# Changes to a nanobody against glutaredoxin 1

The target was glutaredoxin 1 from *Conidiobolus coronatus*.

Target sequence: MTNVKEIIEQNIDGNTLMIFSKSYCPYCKRAKAAADKLGQAYRAIELDEVDDGAEIQDELEKKTGQRSVPNIFIKGTHVGGCDDFLSKIDNGTVQKLLA

Starting nanobody, numbered sequentially along its chain: EVQLVESGGGLVQTGGSLRLSCTASGSISGLNFMGWYRQVPGTQYELVAGIFSDGYTDYEDSVKGRFTISRDNAKNTLYLQMNSLKPEDTGMYYCAGAGPGDVHLSWGQGTQVTVSS

Computed backbone of the complex, before any changes:
């Protein structure tokens, strides 16, 4: 039986840029577009399209203090949501994390 | 909670144009995001066009160059200008909005767009 904590950690550790997302979320779409502009490959899990989505979202909130999507990680470091990601691209933080 | 009411849908021939309007019961200046979603029965909602308070716009690939989203905060209205309409654009169009940091969308009741070949 797969534990949602394990799902979260495997995806965060296994992907340079990890985005926990919802398919209808315009902020999630905007964050993905920003990653594409950087030329940075990412993995996304659409929480509204997976059976354990609500449990994953609850566990992400426990882990990070953030319930909202997009919920973004770079090389294991919690970046935050869409506004956080965009601002950290603008100030160079994202680029340093990717380096 | 803001109430959203769509209008402007209808029947139009391929190549035609429609302008959708979405009027809010209150000020839309507090809505960080507004957008138009469409659904064909039995499918999920698809963001057709969105506009953020900072002016960033997002369009579904199949409508780029044909559709233009705009908002008028003074009139509390979101618009979608739809040009060069195709049968594939047929569907129920919903206005939606969200405030800053709010992941929950407020939805309108929808307006039907039907494009005949």
């Amino acid at each position: 039986m797969t534990n949602v904590k394990e799902i979260i950690e495997q995806n965060i550790d296994g992907n340079t840029l990890m985005i926990f997302s919802k398919s209808y979320c315009p902020y999630c779409k905007r964050a993905k577009a920003a990653a594409d502009k950087l030329g940075q490959a990412y993995r996304a899990i659409e929480l509204d399209e997976v059976d354990d989505g609500a449990e994953i979202q609850d566990e992400l909130e426990k882990k990070t203090g953030q319930r909202s999507v997009p919920n973004i990680f770079i090389k294991g470091t919690h970046v935050g949501g869409c506004d956080d990601f965009l601002s950290k691209i603008d100030n160079g933080t994202v680029q340093k994390l990717l380096a | 909670e803001v109430q959203l009411v769509e209008s402007g849908g209808g029947l139009v021939q391929t190549g035609g144009s429609l302008r959708l309007s979405c009027t809010a019961s209150g000020s839309i200046s507090g809505l960080n995001f507004m957008g138009w979603y469409r659904q064909v029965p039995g499918t999920q909602y698809e963001l057709v066009a969105g506009i953020f308070s900072d002016g960033y716009t997002d369009y579904e690939d199949s409508v780029k160059g044909r559709f233009t989203i705009s908002r008028d905060n003074a009139k509390n209205t979101l618009y979608l200008q739809m040009n060069s309409l195709k049968p594939e654009d047929t569907g129920m169009y919903y206005c939606a909005g969200a405030g800053p940091g709010d992941v929950h969308l407020s939805w309108g009741q929808g307006t039907q767009v039907t494009v005949s070949s």

All structures and binding effects were computed, not measured.

## Round 1: Phe52 to Met

Changing the nanobody's Phe52 to Met, in CDR2, gave a predicted loss, and the starting design remained the incumbent. Both side chains lay against Pro26, Tyr27 and Arg30 on a target helix. Flexible methionine probably covered that surface less snugly than a flat, rigid ring.

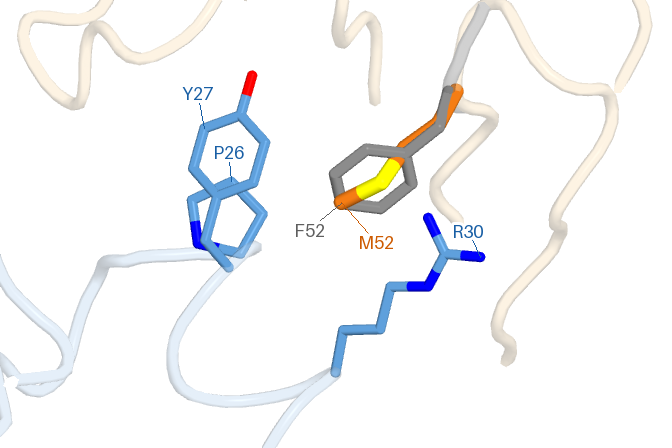
Phe52 to Met, with the old side chain in gray, the new one in orange, and target Pro26, Tyr27 and Arg30 in blue. Throughout, dashed lines are the polar contacts of just the one model drawn; the description keeps to bonds found in a majority of the models.

## Round 2: Ala98 to Ile

Ala98 to Ile, in CDR3, was predicted to boost binding, and this variant became the incumbent. Alanine had only grazed target Tyr27, whereas isoleucine rested against both Pro26 and Tyr27. The nanobody's framework Leu47 also gained contact with Pro26. The larger hydrophobic side chain likely filled spare room beside the two target rings.

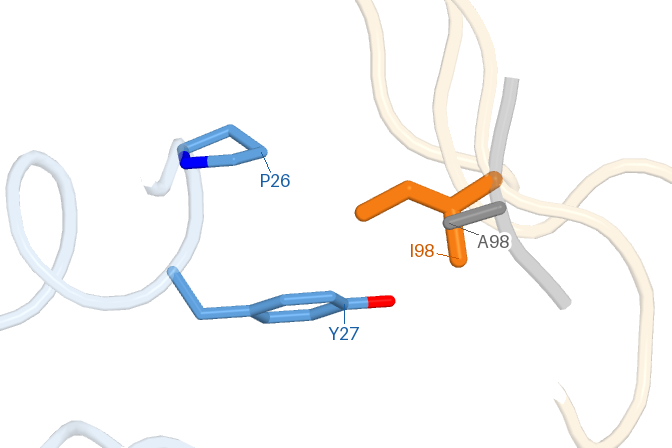
Ala98 to Ile beside target Pro26 and Tyr27.

## Round 3: Phe52 to Asn

Predicted affinity fell sharply with Phe52 to Asn. The variant could not be placed reliably on the target, so its contacts were unknown. A small polar amide was presumably a poor substitute for the ring spanning target Pro26, Tyr27 and Arg30.

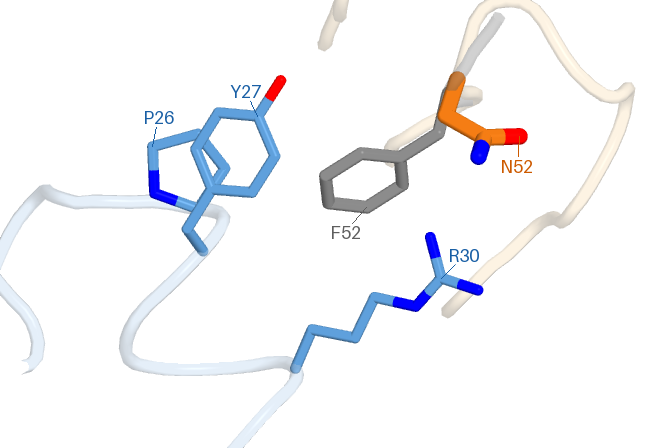
Phe52 to Asn, overlaid on the incumbent's pose, with target Pro26, Tyr27 and Arg30.

## Round 4: Tyr59 to Phe

Tyr59 to Phe, in CDR2, left predicted binding essentially unchanged and was not kept. Either ring only brushed target Lys29, suggesting that the hydroxyl mattered little at this edge of the interface.

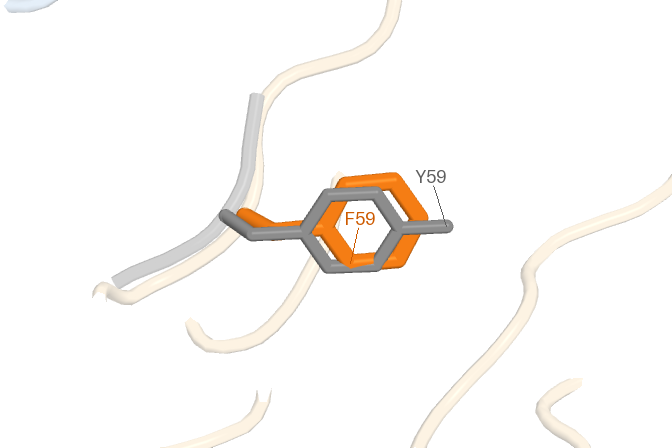
Tyr59 to Phe, with no target residue near enough to show.

## Round 5: Tyr56 to Pro

Tyr56 to Pro, also in CDR2, was computed to be strongly unfavorable. Tyrosine had leaned on target Arg30, but no dependable binding arrangement emerged with proline. Besides removing the aromatic ring, proline restricts the backbone and may have distorted the loop.

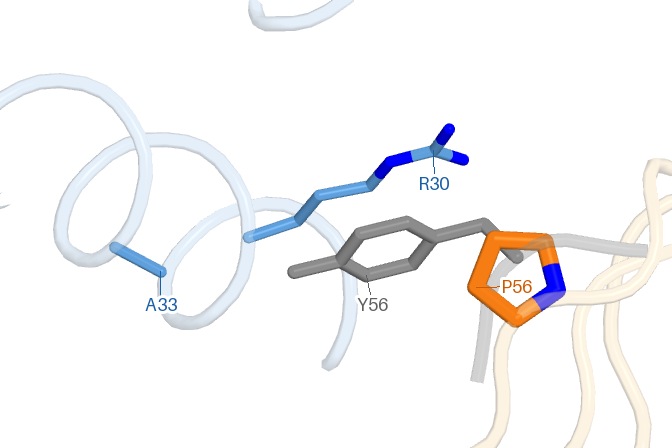
Tyr56 to Pro near target Arg30 and Ala33.

## Round 6: Tyr56 to Phe

With Tyr56 to Phe, the nanobody was expected to be a weaker binder. The ring still lay against target Arg30, so the contacts did not explain the loss. Tyrosine's hydroxyl may have suited a partly exposed position beside a charged group.

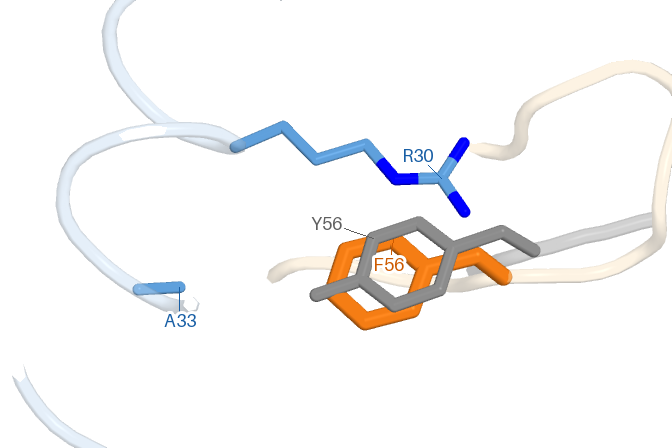
Tyr56 to Phe with target Arg30 and Ala33.

## Round 7: Phe52 to Leu

A large predicted loss followed Phe52 to Leu. Phenylalanine had covered target Pro26, Tyr27 and Arg30, while the leucine variant had no trustworthy placement. Together with the methionine and asparagine results, this suggested that the position needed an aromatic shape as well as hydrophobicity.

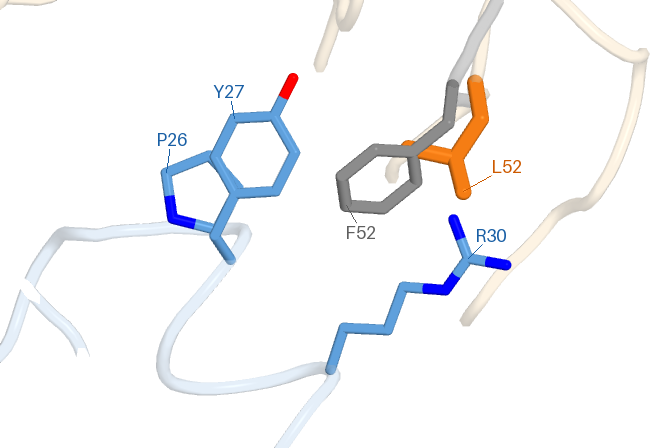
Phe52 to Leu, superimposed on the incumbent's pose, beside target Pro26, Tyr27 and Arg30.

## Round 8: Asp58 to Leu

Predicted affinity rose with Asp58 to Leu, in CDR2, and the change joined Ile98 in the incumbent. Aspartate had both touched target Lys29 and formed a salt bridge with it, and leucine kept only the packing. Lysine's long hydrocarbon stem can suit a nonpolar neighbor, and the salt bridge may have been worth little after the cost of stripping water from its charges.

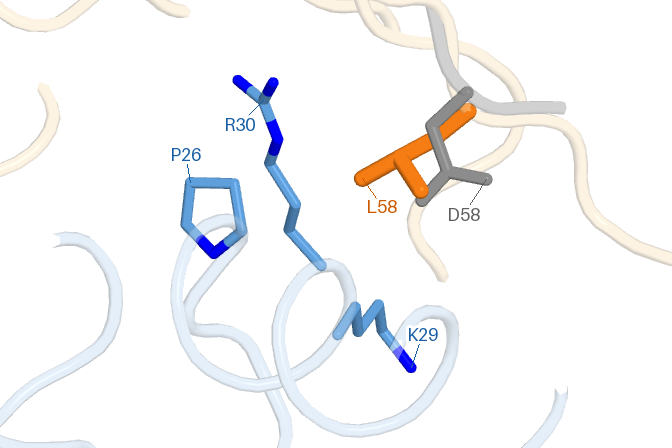
Asp58 to Leu with target Pro26, Lys29 and Arg30.

## Round 9: Asp54 to Arg

Asp54 to Arg, in CDR2, was predicted to diminish binding. The salt bridge to target Arg30 disappeared, and the new arginine found no lasting partner. The nanobody's Gln44 also lost its hydrogen bond to target Glu49, although Leu58 gained contact with target Pro26. Replacing an attractive charge pair with like charges was a plausible cause.

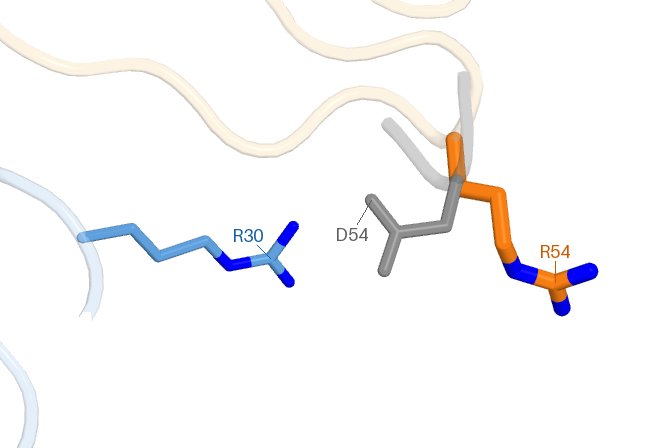
Asp54 to Arg beside target Arg30.

## Round 10: His104 to Glu

His104 to Glu, in CDR3, was computed to be about neutral, so the incumbent stayed. Neither residue engaged the target consistently, which probably left the new charge with little to act on.

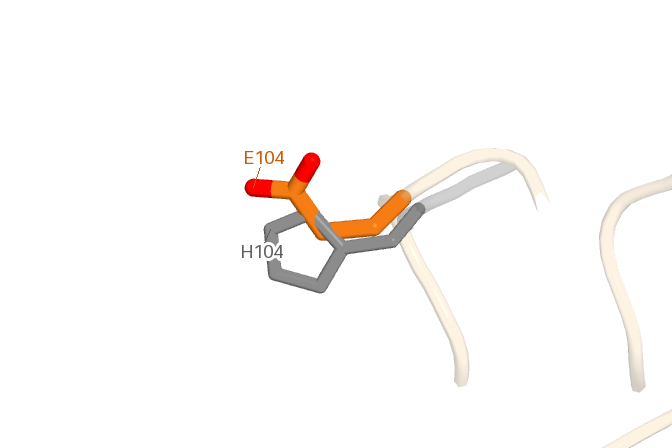
His104 to Glu, with no target residue close enough to draw.

## Round 11: Tyr56 to Gly

Tyr56 to Gly produced a predicted loss. Lacking a side chain, glycine hardly reached target Arg30. The nanobody's Leu58 picked up contact with that arginine, but apparently could not make up for the missing ring.

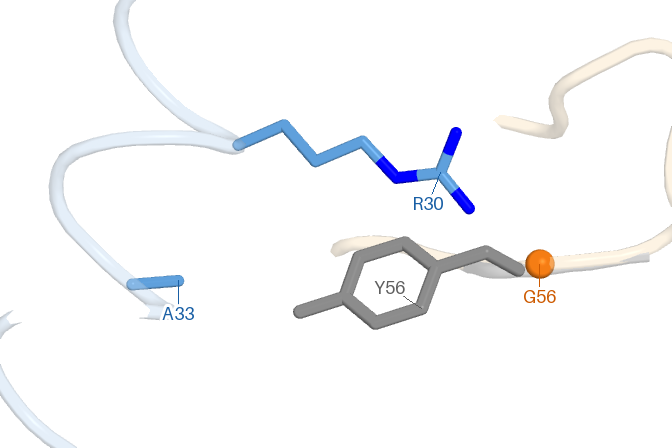
Tyr56 to Gly near target Arg30 and Ala33.

## Round 12: Ile98 to Pro

The change Ile98 to Pro was computed to be unfavorable. Isoleucine had pressed against target Pro26 and Tyr27, whereas proline made no persistent contact. Although the nanobody's Phe33 now reached Tyr27, the result supported the idea that filling the space at position 98 mattered.

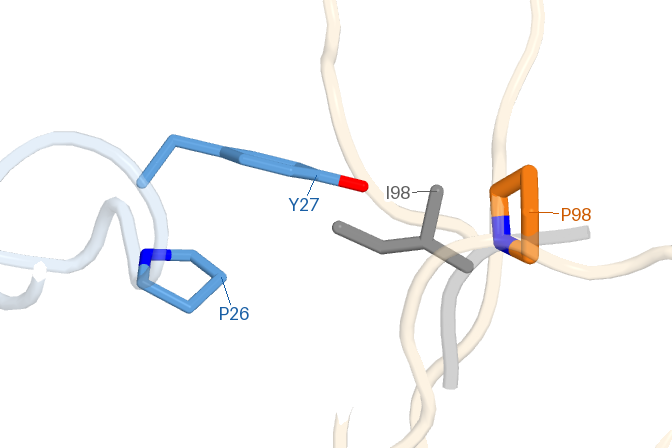
Ile98 to Pro with target Pro26 and Tyr27.

## Round 13: Phe33 to Arg

Phe33 to Arg, in CDR1, was expected to give a much weaker binder. Phenylalanine had sat against target Pro26, but the variant's position on the target was too uncertain to assign contacts. A flexible, charged side chain likely suited proline's nonpolar ring poorly.

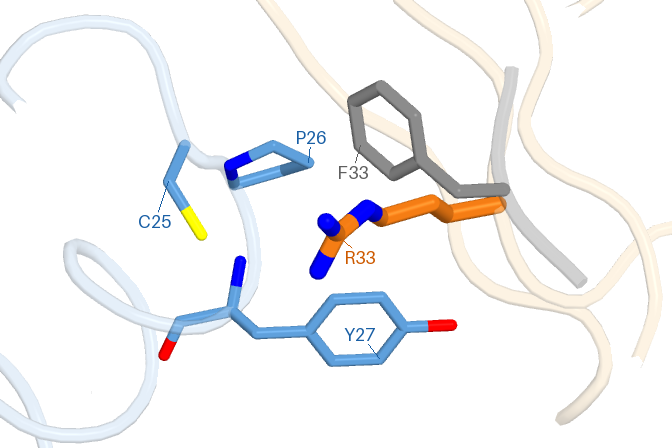
Phe33 to Arg, laid over the incumbent's pose, with target Cys25, Pro26 and Tyr27.

## Round 14: Gly30 to Ser

Predicted affinity held roughly level with Gly30 to Ser, in CDR1, and the change was not carried forward. Neither residue kept in touch with the target. A new contact between the nanobody's Leu58 and target Pro26 brought no evident benefit.

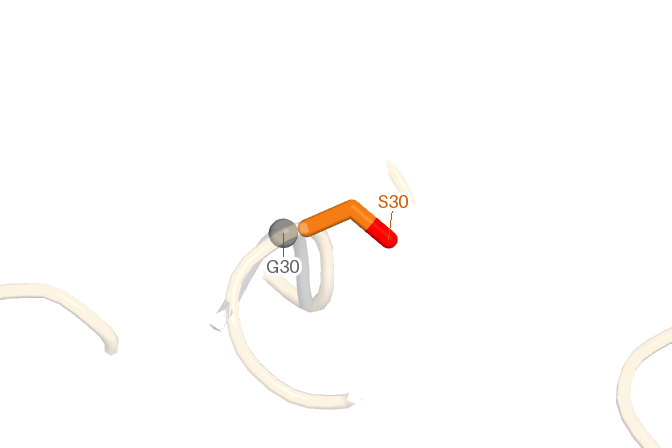
Gly30 to Ser, with no target residue within drawing range.

## Round 15: Tyr56 to Asp

Tyr56 to Asp lowered predicted affinity. Aspartate preserved contact with target Arg30 and even added a salt bridge to it, so the contacts alone did not account for the result. Tyrosine's broad face may have been a better partner for arginine than another negative charge near the nanobody's Asp54.

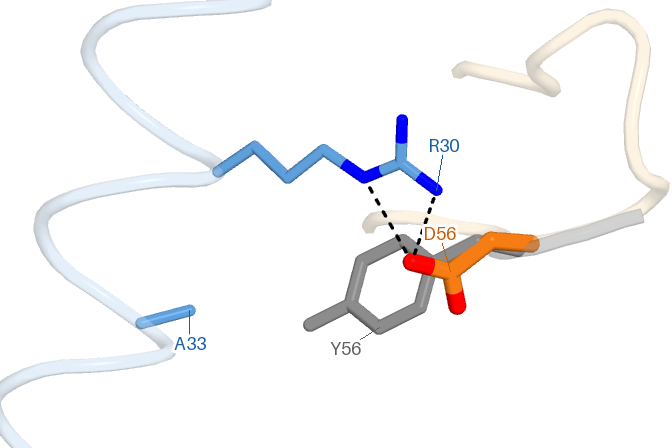
Tyr56 to Asp beside target Arg30 and Ala33.

## Round 16: Phe33 to Gly

Phe33 to Gly was predicted to diminish binding greatly. The ring's contact with target Pro26 vanished, glycine merely skimmed Tyr27, and the nanobody shifted. Its Gln44 lost the hydrogen bond to target Glu49 and its Leu47 left target Lys29, although Leu58 reached Pro26. The ring therefore seemed to help position the wider interface.

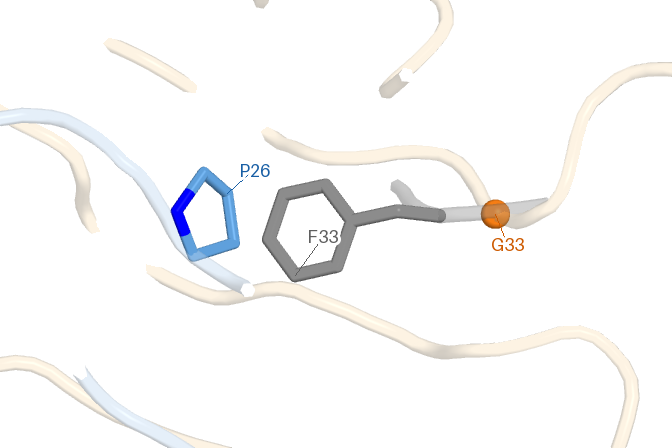
Phe33 to Gly next to target Pro26.

## Round 17: Phe33 to Leu

Phe33 to Leu brought a large predicted loss. Leucine touched target Tyr27 as well as Pro26, but the nanobody settled differently. Its Asn32 gained a hydrogen bond to Tyr27, and its Leu58 met Pro26. In exchange, framework Tyr37 lost both its packing against target Tyr24 and its hydrogen bond to that residue's backbone, and Gln44 lost its bond to target Glu49. The new contacts apparently did not repay the disruption along the framework.

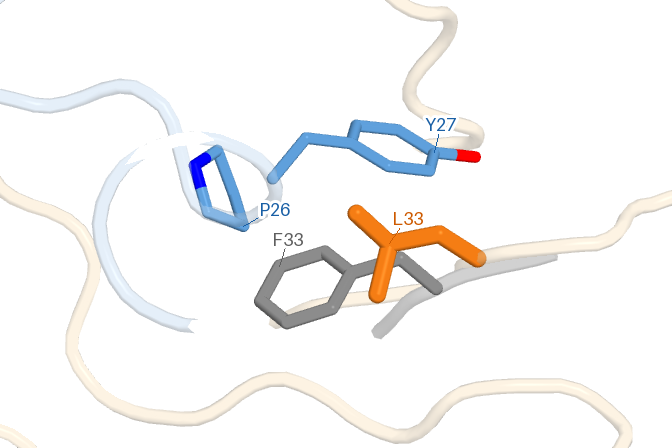
Phe33 to Leu with target Pro26 and Tyr27.

## The final design: Ala98 to Ile and Asp58 to Leu

The best design carried Ala98 to Ile and Asp58 to Leu. It was expected to be a much stronger binder than the starting nanobody, although confidence in its modelled interface was only moderate.

Final sequence: EVQLVESGGGLVQTGGSLRLSCTASGSISGLNFMGWYRQVPGTQYELVAGIFSDGYTLYEDSVKGRFTISRDNAKNTLYLQMNSLKPEDTGMYYCAGIGPGDVHLSWGQGTQVTVSS

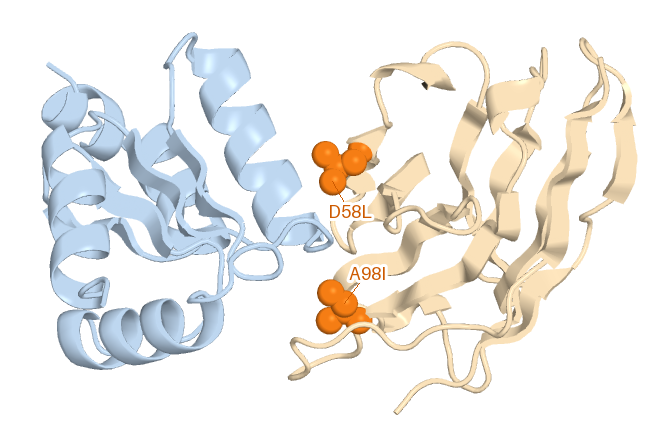
The final complex, with the target in pale blue, the nanobody in pale orange, and its Leu58 and Ile98 side chains as orange spheres.

## What this target wants from a binder

The predictions favored close nonpolar packing around target Pro26 and Tyr27, supplied by the nanobody's aromatic Phe33 and Phe52 and branched Ile98. Further along the helix, target Lys29 was better served by leucine than aspartate at binder position 58, while target Arg30 was best matched by negatively charged Asp54 and the hydroxyl-bearing ring of Tyr56.

The framework completed the modelled interface. Tyr37 and Gln44 formed hydrogen bonds to the target's loop residues Tyr24 and Glu49, respectively, and Leu47 rested against target Pro26 and Lys29. These positions were never varied, so their preferences remained untested.

The predictions argued against non-aromatic replacements at binder positions 33 and 52, even hydrophobic ones, as well as proline at 56 or 98 and a positive charge at 54. Changes with little or no target contact, at 30, 59 and 104, made little difference. A salt bridge was no guarantee of a predicted gain: at both 56 and 58, a larger uncharged side chain was favored over the aspartate that formed one.